# Minibinder designs against a bacterial DUF1064 protein

The target was a bacterial DUF1064 domain-containing protein, possibly represented here by a single domain.

Target sequence: MNFSKYHAKPVTIDGIRFASQKEGSRYCELKVLARAGKISDLQLQVPFVLSKAHRRTGEKRMTSGKKYVADFVYYDCINKRQVVEDVKGFRTKEYLVKREWMFEKYGIEIHEV

Starting minibinder, the first baseline: MTPEELIARAKELAERFKDPNMTAEEFDELSDEFIELNTEGIAAQIKHPDTPETRELRKHLRELRRAAREQAQKQEALARRRAAQQ

Folding the sequences together gives this model.
């Protein structure tokens, strides 16, 4: 079930390090679309807070909170809508929990490529 | 938050990021505010696609991201100078 990160080969494009070649390839596709005017406002590695840090009763340390980090966020100029995108390899249990959490908290359906 | 409230907040944060005397500590705190505002802005645009208000919001979020990026470059340069003096 677990996706192994050591099977992913990082790549650097435009001075940006991507965790996998798949992510790097998608970035190149999105850049072409942006130059063609089909998308705008491309953002990379966008964090969404799912739960904030807090201190549990009786504990000294704060919890770390939880975040989902989207691979890409952009505006689709053709369909006139915001897109939150994740380049999926293997979908971990952790990802699946965060995917549902993104919908419950933000009403965001992640576009999986 | 409403698109109008998000717009007002985005303008405020953009001006704060333009402070030429911002300390690294101030930048870290403002960056946390920026991250939350940017994600709320994305969610608002998904909930209310392509209205005059969300088109205006997108404009001001773009300007905010530009100001934050410019300040981040300044802060990185300052950090490199401090490291080089050790």
């Amino acid at each position: 079930m677990n996706f192994s990160k050591y099977h992913a080969k990082p790549v650097t494009i435009d001075g940006i390090r991507f965790a996998s070649q798949k992510e790097g390839s998608r970035y190149c596709e999105l850049k072409v679309l942006a130059r063609a005017g089909k998308i705008s406002d491309l953002q990379l590695q966008v964090p969404f807070v799912l739960s904030k840090a807090h201190r549990r009763t009786g504990e000294k340390r704060m919890t770390s909170g939880k975040k989902y980090v989207a691979d890409f966020v952009y505006y689709d100029c053709i369909n006139k809508r915001q897109v939150v995108e994740d380049v999926k390899g293997f979908r971990t249990k952790e990802y699946l929990v965060k995917r549902e959490w993104m919908f419950e908290k933000y009403g965001i359906e992640i576009h999986e490529v | 938050m409403t698109p109008e409230e998000l717009i007002a907040r985005a303008k405020e944060l953009a001006e704060r990021f333009k402070d030429p005397n911002m300390t690294a500590e101030e930048f870290d705190e403002l960056s946390d505010e920026f991250i939350e505002l940017n994600t709320e802005g994305i969610a608002a645009q998904i909930k209310h696609p392509d209205t005059p208000e969300t088109r205006e919001l997108r404009k001001h979020l773009r300007e905010l991201r530009r100001a934050a990026r410019e300040q981040a470059q300044k802060q990185e340069a300052l950090a490199r100078r401090r490291a080089a003096q050790q």

All structures and binding outcomes below were computed, and none was measured in an experiment.

## Design 1: I46L

I46L gave a predicted loss against the starting baseline. Ile46, in the binder's second helix, lay against the target's Gln82 and Ile108, and leucine reached the same residues, so the contacts did not explain the result. The two side chains are equal in size but branch at different carbons, and isoleucine's shape may have fitted this surface more closely. Ile46 stayed.

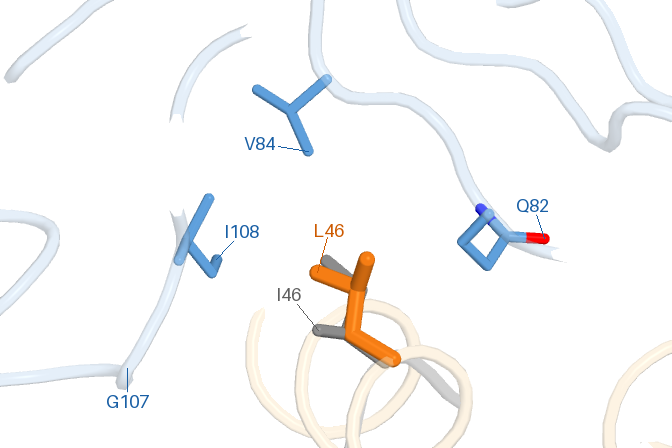
Close-up of I46L with target residues Gln82, Val84, Gly107 and Ile108, showing the old side chain in gray, the new one in orange and the target's residues in blue. Here and below, any dashes link polar atoms that lie close in one sampled model; the discussion ignores those that don't recur across predictions.

## Design 2: R65M

R65M left predicted binding about level with the baseline. In the binder's third helix, Arg65 had formed a salt bridge with target Asp41 and rested against target Gln43. Methionine gave up the charge pair, kept the Gln43 contact and also reached the target's Met1. The bridge therefore seemed replaceable, perhaps because binder Arg58 and Arg62 already paired with Asp41. The change was not adopted.

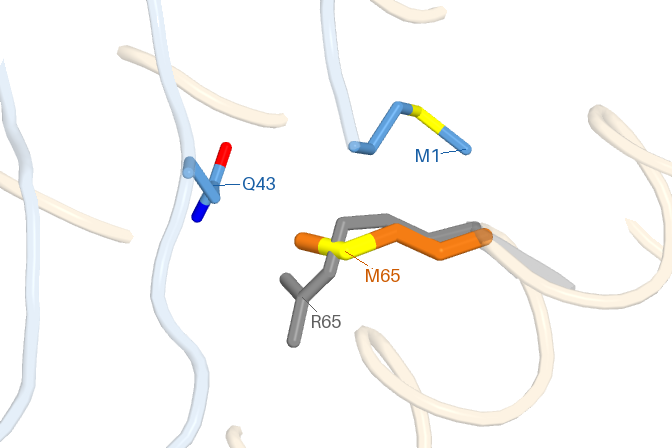
Close-up of R65M with target residues Met1 and Gln43, the old binder laid onto the new pose.

## Design 3: R65Y

R65Y produced a predicted gain. Like methionine, tyrosine lost the bridge to target Asp41 and stayed against Gln43, but it also made a hydrogen bond to the backbone of target Leu44. Elsewhere, binder Ile35 picked up a contact with target Lys67.

A tyrosine ring offers a broad face for packing and holds its hydroxyl at a well-defined distance from the helix. That combination probably suited this target loop better than a flexible chain did. This design became the baseline.

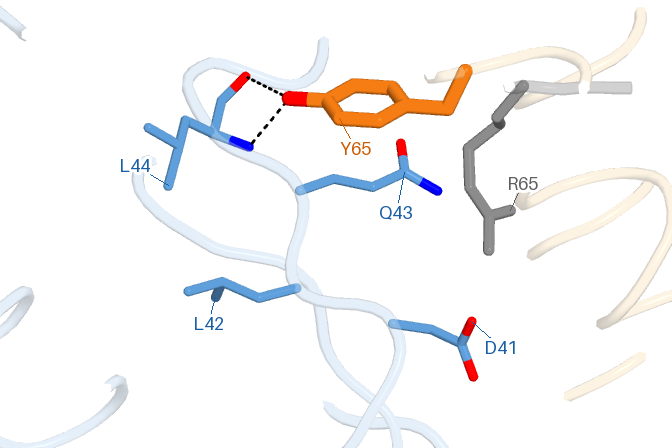
Close-up of R65Y with target residues Asp41, Leu42, Gln43 and Leu44.

## Design 4: Q45N

Predicted binding was essentially unchanged by Q45N. Binder Gln45, in the second helix, sat against the target's Gln82, and the shorter amide still reached it. Binder Thr39 gained a hydrogen bond to the backbone of target Pro47, and binder Ile42 met Gln82, while binder Arg58 stopped packing against target Asp41. These shifts brought no net benefit, and the baseline kept Gln45.

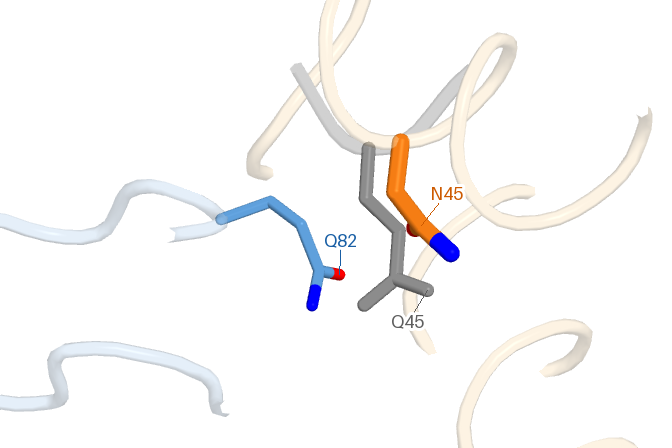
Close-up of Q45N with target residue Gln82.

## Design 5: N38M

N38M caused a large predicted loss. Asn38, in the binder's second helix, had been hydrogen-bonded to target Gln43, whereas methionine only grazed that residue. Methionine cannot reproduce the pairing of two amides, and it made no substantial nonpolar contact in exchange. The position appeared to need a polar partner for Gln43, and Asn38 was retained.

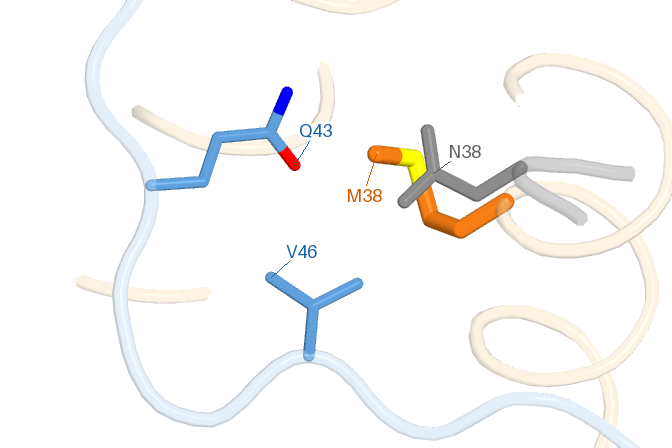
Close-up of N38M with target residues Gln43 and Val46.

## Design 6: I35T + D50Q

I35T + D50Q made no appreciable predicted difference. In the binder's second helix, Ile35 had touched target Pro47 and Lys67, and the smaller threonine kept only Pro47. In the binder loop after that helix, glutamine lay against target Lys80 as Asp50 had.

Both positions seemed to tolerate these polar side chains, although opposing effects could have cancelled. Neither change was carried forward.

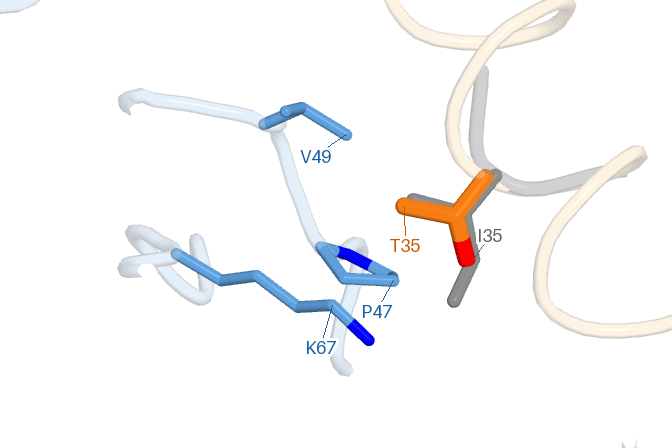
Close-up of I35T with target residues Pro47, Val49 and Lys67.

## Design 7: L6M + Q45M

With L6M + Q45M came a predicted gain. Position 6, in the binder's first helix, had no lasting target contact as either leucine or methionine. At binder position 45, methionine took over glutamine's place against target Gln82. Binder Arg58 also lost its salt bridge to target Asp41.

Methionine may have covered the carbon portion of Gln82 with less cost in displaced water than an amide. However, neither change was tested alone, and Met6 could have acted through the binder's own fold. Both entered the new baseline.

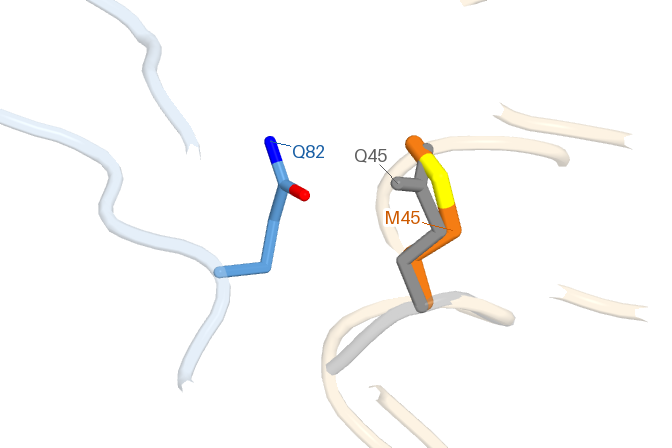
Close-up of Q45M with target residue Gln82.

## Design 8: R58K

A large predicted loss followed R58K. Arg58, in the binder's third helix, lay against target Asp41 and Tyr75. Lysine kept both contacts and even formed a salt bridge with Asp41, while binder Pro49 lost touch with target Lys80.

The contacts gave little reason for so steep a drop. Arginine's flat guanidinium group may have fitted beside Tyr75 in a way that lysine's compact amine could not. Positive charge alone appeared insufficient, and Arg58 stayed.

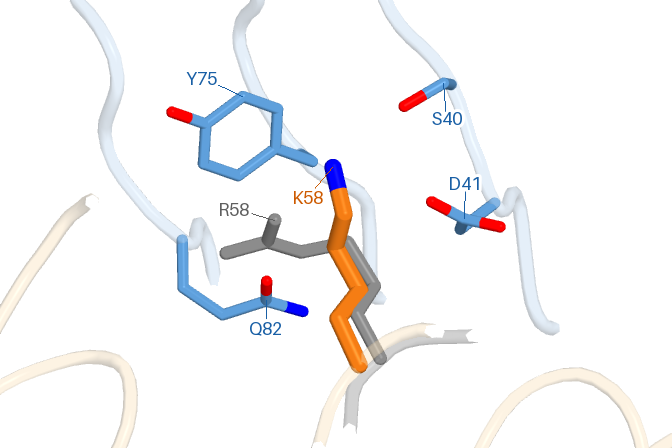
Close-up of R58K with target residues Ser40, Asp41, Tyr75 and Gln82.

## Design 9: D50W + Y65I

D50W + Y65I led to a large predicted loss. In this baseline, binder Asp50 formed a salt bridge with target Lys80, and tryptophan kept only the packing contact. Isoleucine at binder position 65 still met target Gln43 but could not hydrogen-bond to the Leu44 backbone. Binder Pro49 also came away from target Lys80 and Arg81, and binder Arg58 traded packing against target Asp41 for a salt bridge.

Polar interactions had been removed at separate sites, and the loss could not be assigned to either change. Both were discarded.

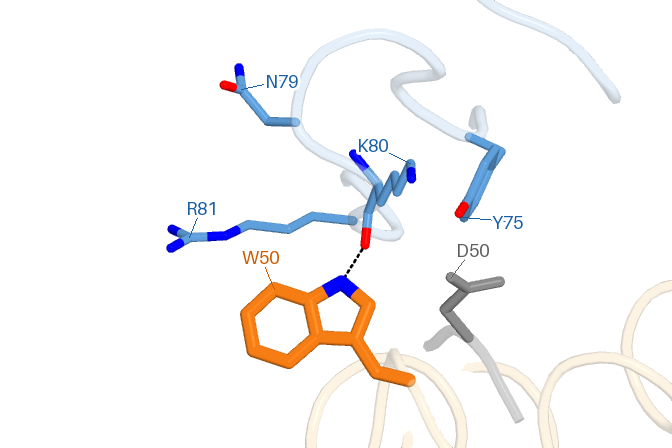
Close-up of D50W with target residues Tyr75, Asn79, Lys80 and Arg81.

## Design 10: I42N + D50I

The result of I42N + D50I was a predicted loss. Ile42, in the binder's second helix, had nestled against target Phe48 and Val73. Asparagine kept Phe48, lost Val73 and hydrogen-bonded to target Gln82. Isoleucine at binder position 50 stayed beside target Lys80 without the salt bridge. Binder Arg58 gained a hydrogen bond to Gln82, while binder Asn38 lost its bond to target Gln43.

Placing an amide on a hydrophobic patch was a plausible cause, though D50I may have contributed too. The baseline stood.

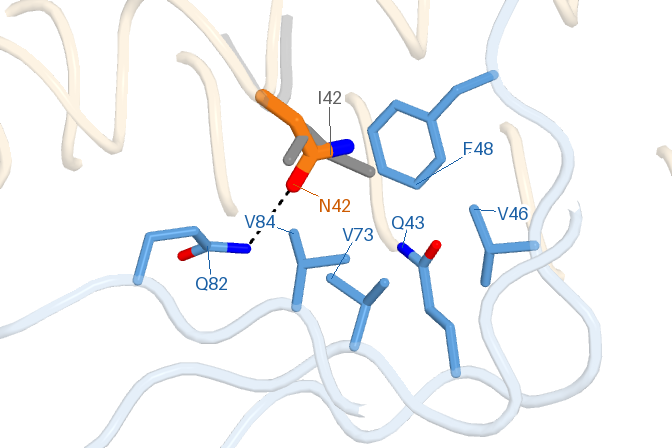
Close-up of I42N with target residues Gln43, Val46, Phe48, Val73, Gln82 and Val84.

## Design 11: R58P + Y65F

R58P + Y65F brought a large predicted loss. The complex could not be modelled with confidence, so nothing reliable could be said about the new contacts. Binder Arg58 had met target Asp41 and Tyr75, and binder Tyr65 had met target Gln43 and Leu44.

Proline lacks a backbone amide hydrogen and could have distorted the third helix, while phenylalanine lacks the hydroxyl needed for the Leu44 bond. The pair did not reveal the value of that hydroxyl alone, and neither change was kept.

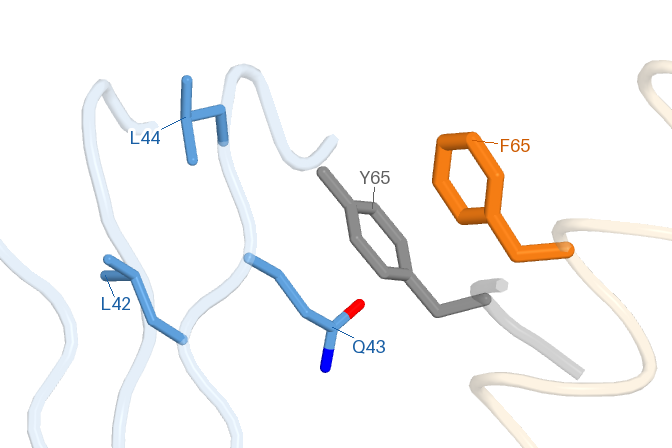
Close-up of Y65F with target residues Leu42, Gln43 and Leu44.

## Design 12: Y65S

Y65S resulted in a large predicted loss. Serine at binder position 65 scarcely reached target Gln43 and made no bond to the Leu44 backbone. Other contacts went too: binder Asn38 with target Gln43, binder Ile42 with target Val73, and binder Pro49 with target Arg81. New ones linked binder Ile35, Ala43 and Arg58 to target Val49, Ile108 and Asp41, respectively, but did not compensate.

A hydroxyl on so short a side chain was apparently no substitute. Since arginine and methionine had been comparable here and tyrosine better, the position seemed to need reach, with the backbone bond as an added benefit. Tyr65 remained.

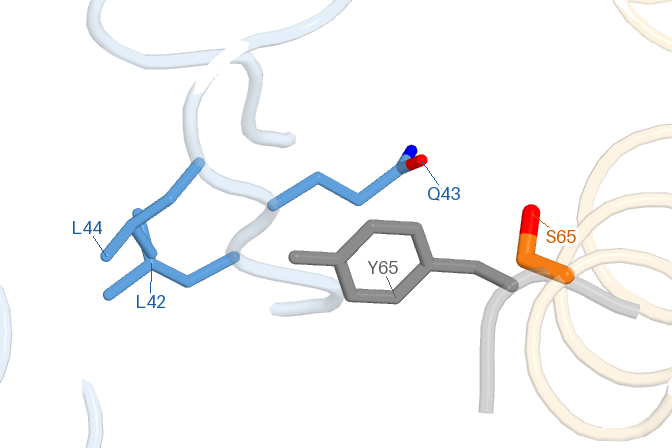
Close-up of Y65S with target residues Leu42, Gln43 and Leu44.

## Design 13: M45E

For M45E, the prediction was a large loss. Glutamate at binder position 45 preserved methionine's contact with target Gln82 and added a hydrogen bond to it. Binder Asp50 gained a hydrogen bond to target Tyr75, and binder Arg58 bridged to target Asp41, while binder Pro49 left target Lys80.

The added polar contacts did not account for the outcome. Glutamine, asparagine and methionine had all been tolerated here, so the charge was the likely problem: a partly buried carboxylate sheds water at a cost that a neutral partner may not repay. Met45 was kept.

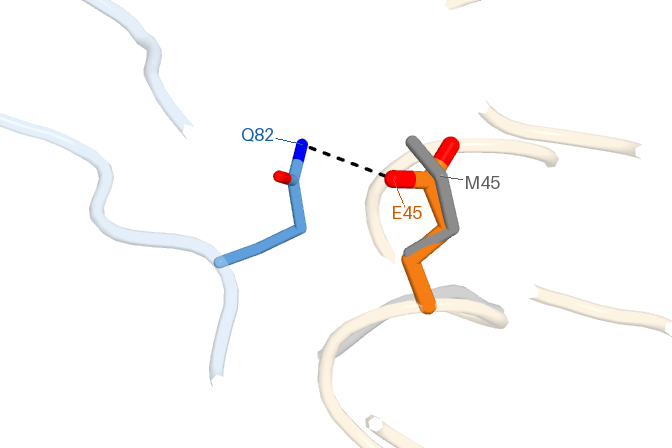
Close-up of M45E with target residue Gln82.

## Design 14: I35L

I35L registered a predicted loss. Leucine at binder position 35 retained isoleucine's contacts with target Pro47 and Lys67 and added Val49, so lost packing was not an evident cause. Threonine, which like isoleucine branches at the beta carbon, had been tolerated alongside D50Q. That hinted at a preference for this shape over extra reach, and Ile35 stayed.

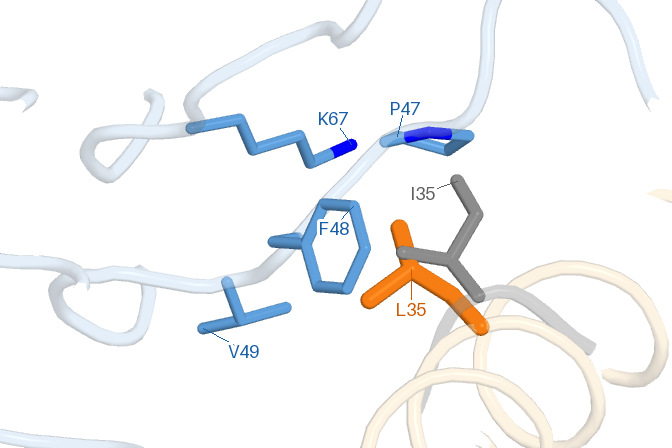
Close-up of I35L with target residues Pro47, Phe48, Val49 and Lys67.

## Design 15: D50N

D50N was roughly neutral in predicted binding. In the binder loop, asparagine replaced aspartate's packing and salt bridge at target Lys80 with hydrogen bonds to the Lys80 backbone and to target Tyr75. Neighbouring binder Pro49 lost its Lys80 contact.

The charge at position 50 thus appeared dispensable when a similar polar side chain found other partners. The baseline kept Asp50.

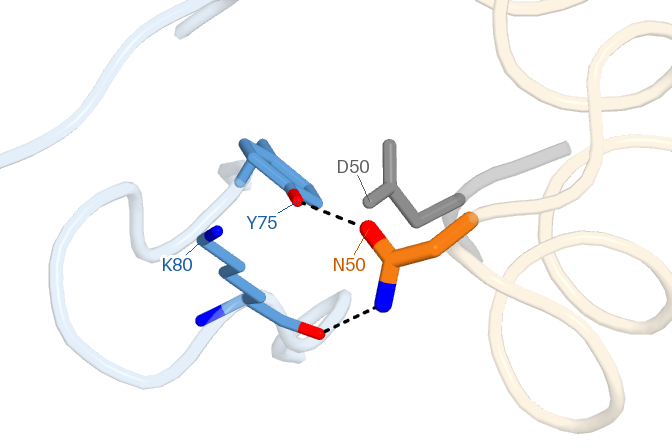
Close-up of D50N with target residues Tyr75 and Lys80.

## Design 16: P49A

P49A yielded a predicted loss. Pro49, in the same binder loop, had rested against target Lys80 and Arg81, whereas alanine made no persistent target contact. A hydrogen bond from binder Asp50 to target Tyr75 and a salt bridge from binder Arg58 to target Asp41 appeared without making up the difference.

Proline probably supplied both a small packing surface and a restraint on the loop's shape. It was retained.

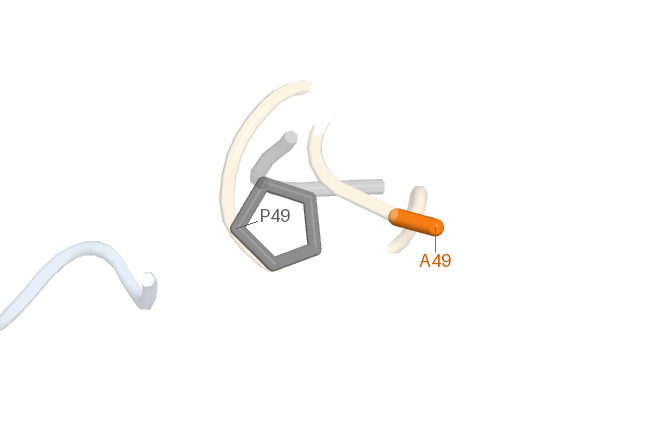
Close-up of P49A, with the old binder laid onto the new pose and no target residue near enough to be drawn.

## Design 17: T39N

T39N delivered a predicted gain. In the baseline, Thr39 in the binder's second helix touched target Phe48 and Tyr106 and hydrogen-bonded to the backbone of target Val49. Asparagine preserved all of this and added hydrogen bonds to the target's Pro47 backbone and to Tyr106. Binder Ile35 lost its contact with target Lys67.

An amide has separate donor and acceptor groups, which probably let it satisfy the edge of the target strand and the nearby tyrosine together, more fully than threonine's hydroxyl could. The change was adopted.

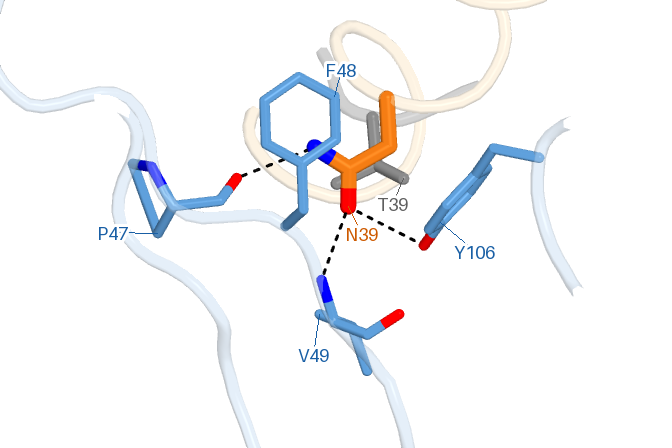
Close-up of T39N with target residues Pro47, Phe48, Val49 and Tyr106.

## The final design

Design 17 was the best overall. It carried L6M + T39N + Q45M + R65Y, showed a large predicted gain over the starting binder and had a confidently modelled interface.

Final sequence: MTPEEMIARAKELAERFKDPNMTAEEFDELSDEFIELNNEGIAAMIKHPDTPETRELRKHLRELYRAAREQAQKQEALARRRAAQQ

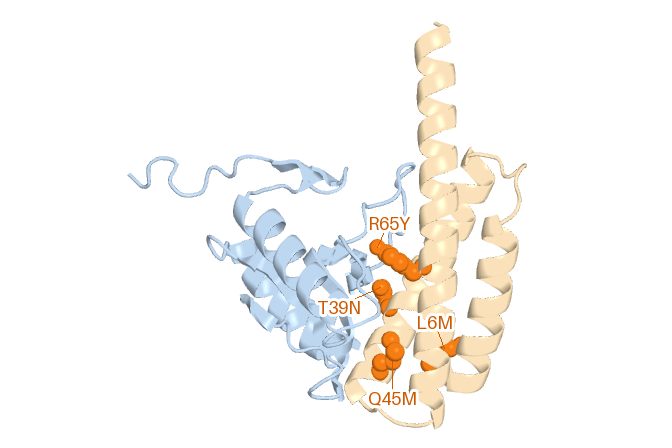
The whole final complex, with the target in pale blue, the binder in pale orange and the side chains that differ from the start as orange spheres.

## What the predictions favored

Along the binder's second helix, the predictions favored amides beside hydrophobic side chains. Asn38 paired with target Gln43, and Asn39 bonded to the target's Pro47 and Val49 backbone and to Tyr106. Ile42 covered target Phe48 and Val73, while isoleucine was preferred to leucine at binder positions 35 and 46. Position 45 suited an uncharged residue against target Gln82, with methionine favored only in combination with Met6. The following loop did best with Pro49 and a polar residue such as aspartate or asparagine at 50, near target Lys80.

On the binder's third helix, the predictions favored Arg58 against target Asp41 and Tyr75, and Tyr65 across target Gln43 to the Leu44 backbone. The final model also paired binder Arg62 with target Asp41, Glu36 with target Lys52 and Ala43 with target Tyr106, but those positions were never varied.

The clearest changes to avoid were methionine at binder position 38, glutamate at 45, lysine at 58 and serine at 65, each a large predicted loss on its own. Added salt bridges and hydrogen bonds were unreliable guides, since several appeared in weaker designs. The clearest predicted gains came from neutral side chains that kept their packing while forming a new hydrogen bond to the target's backbone.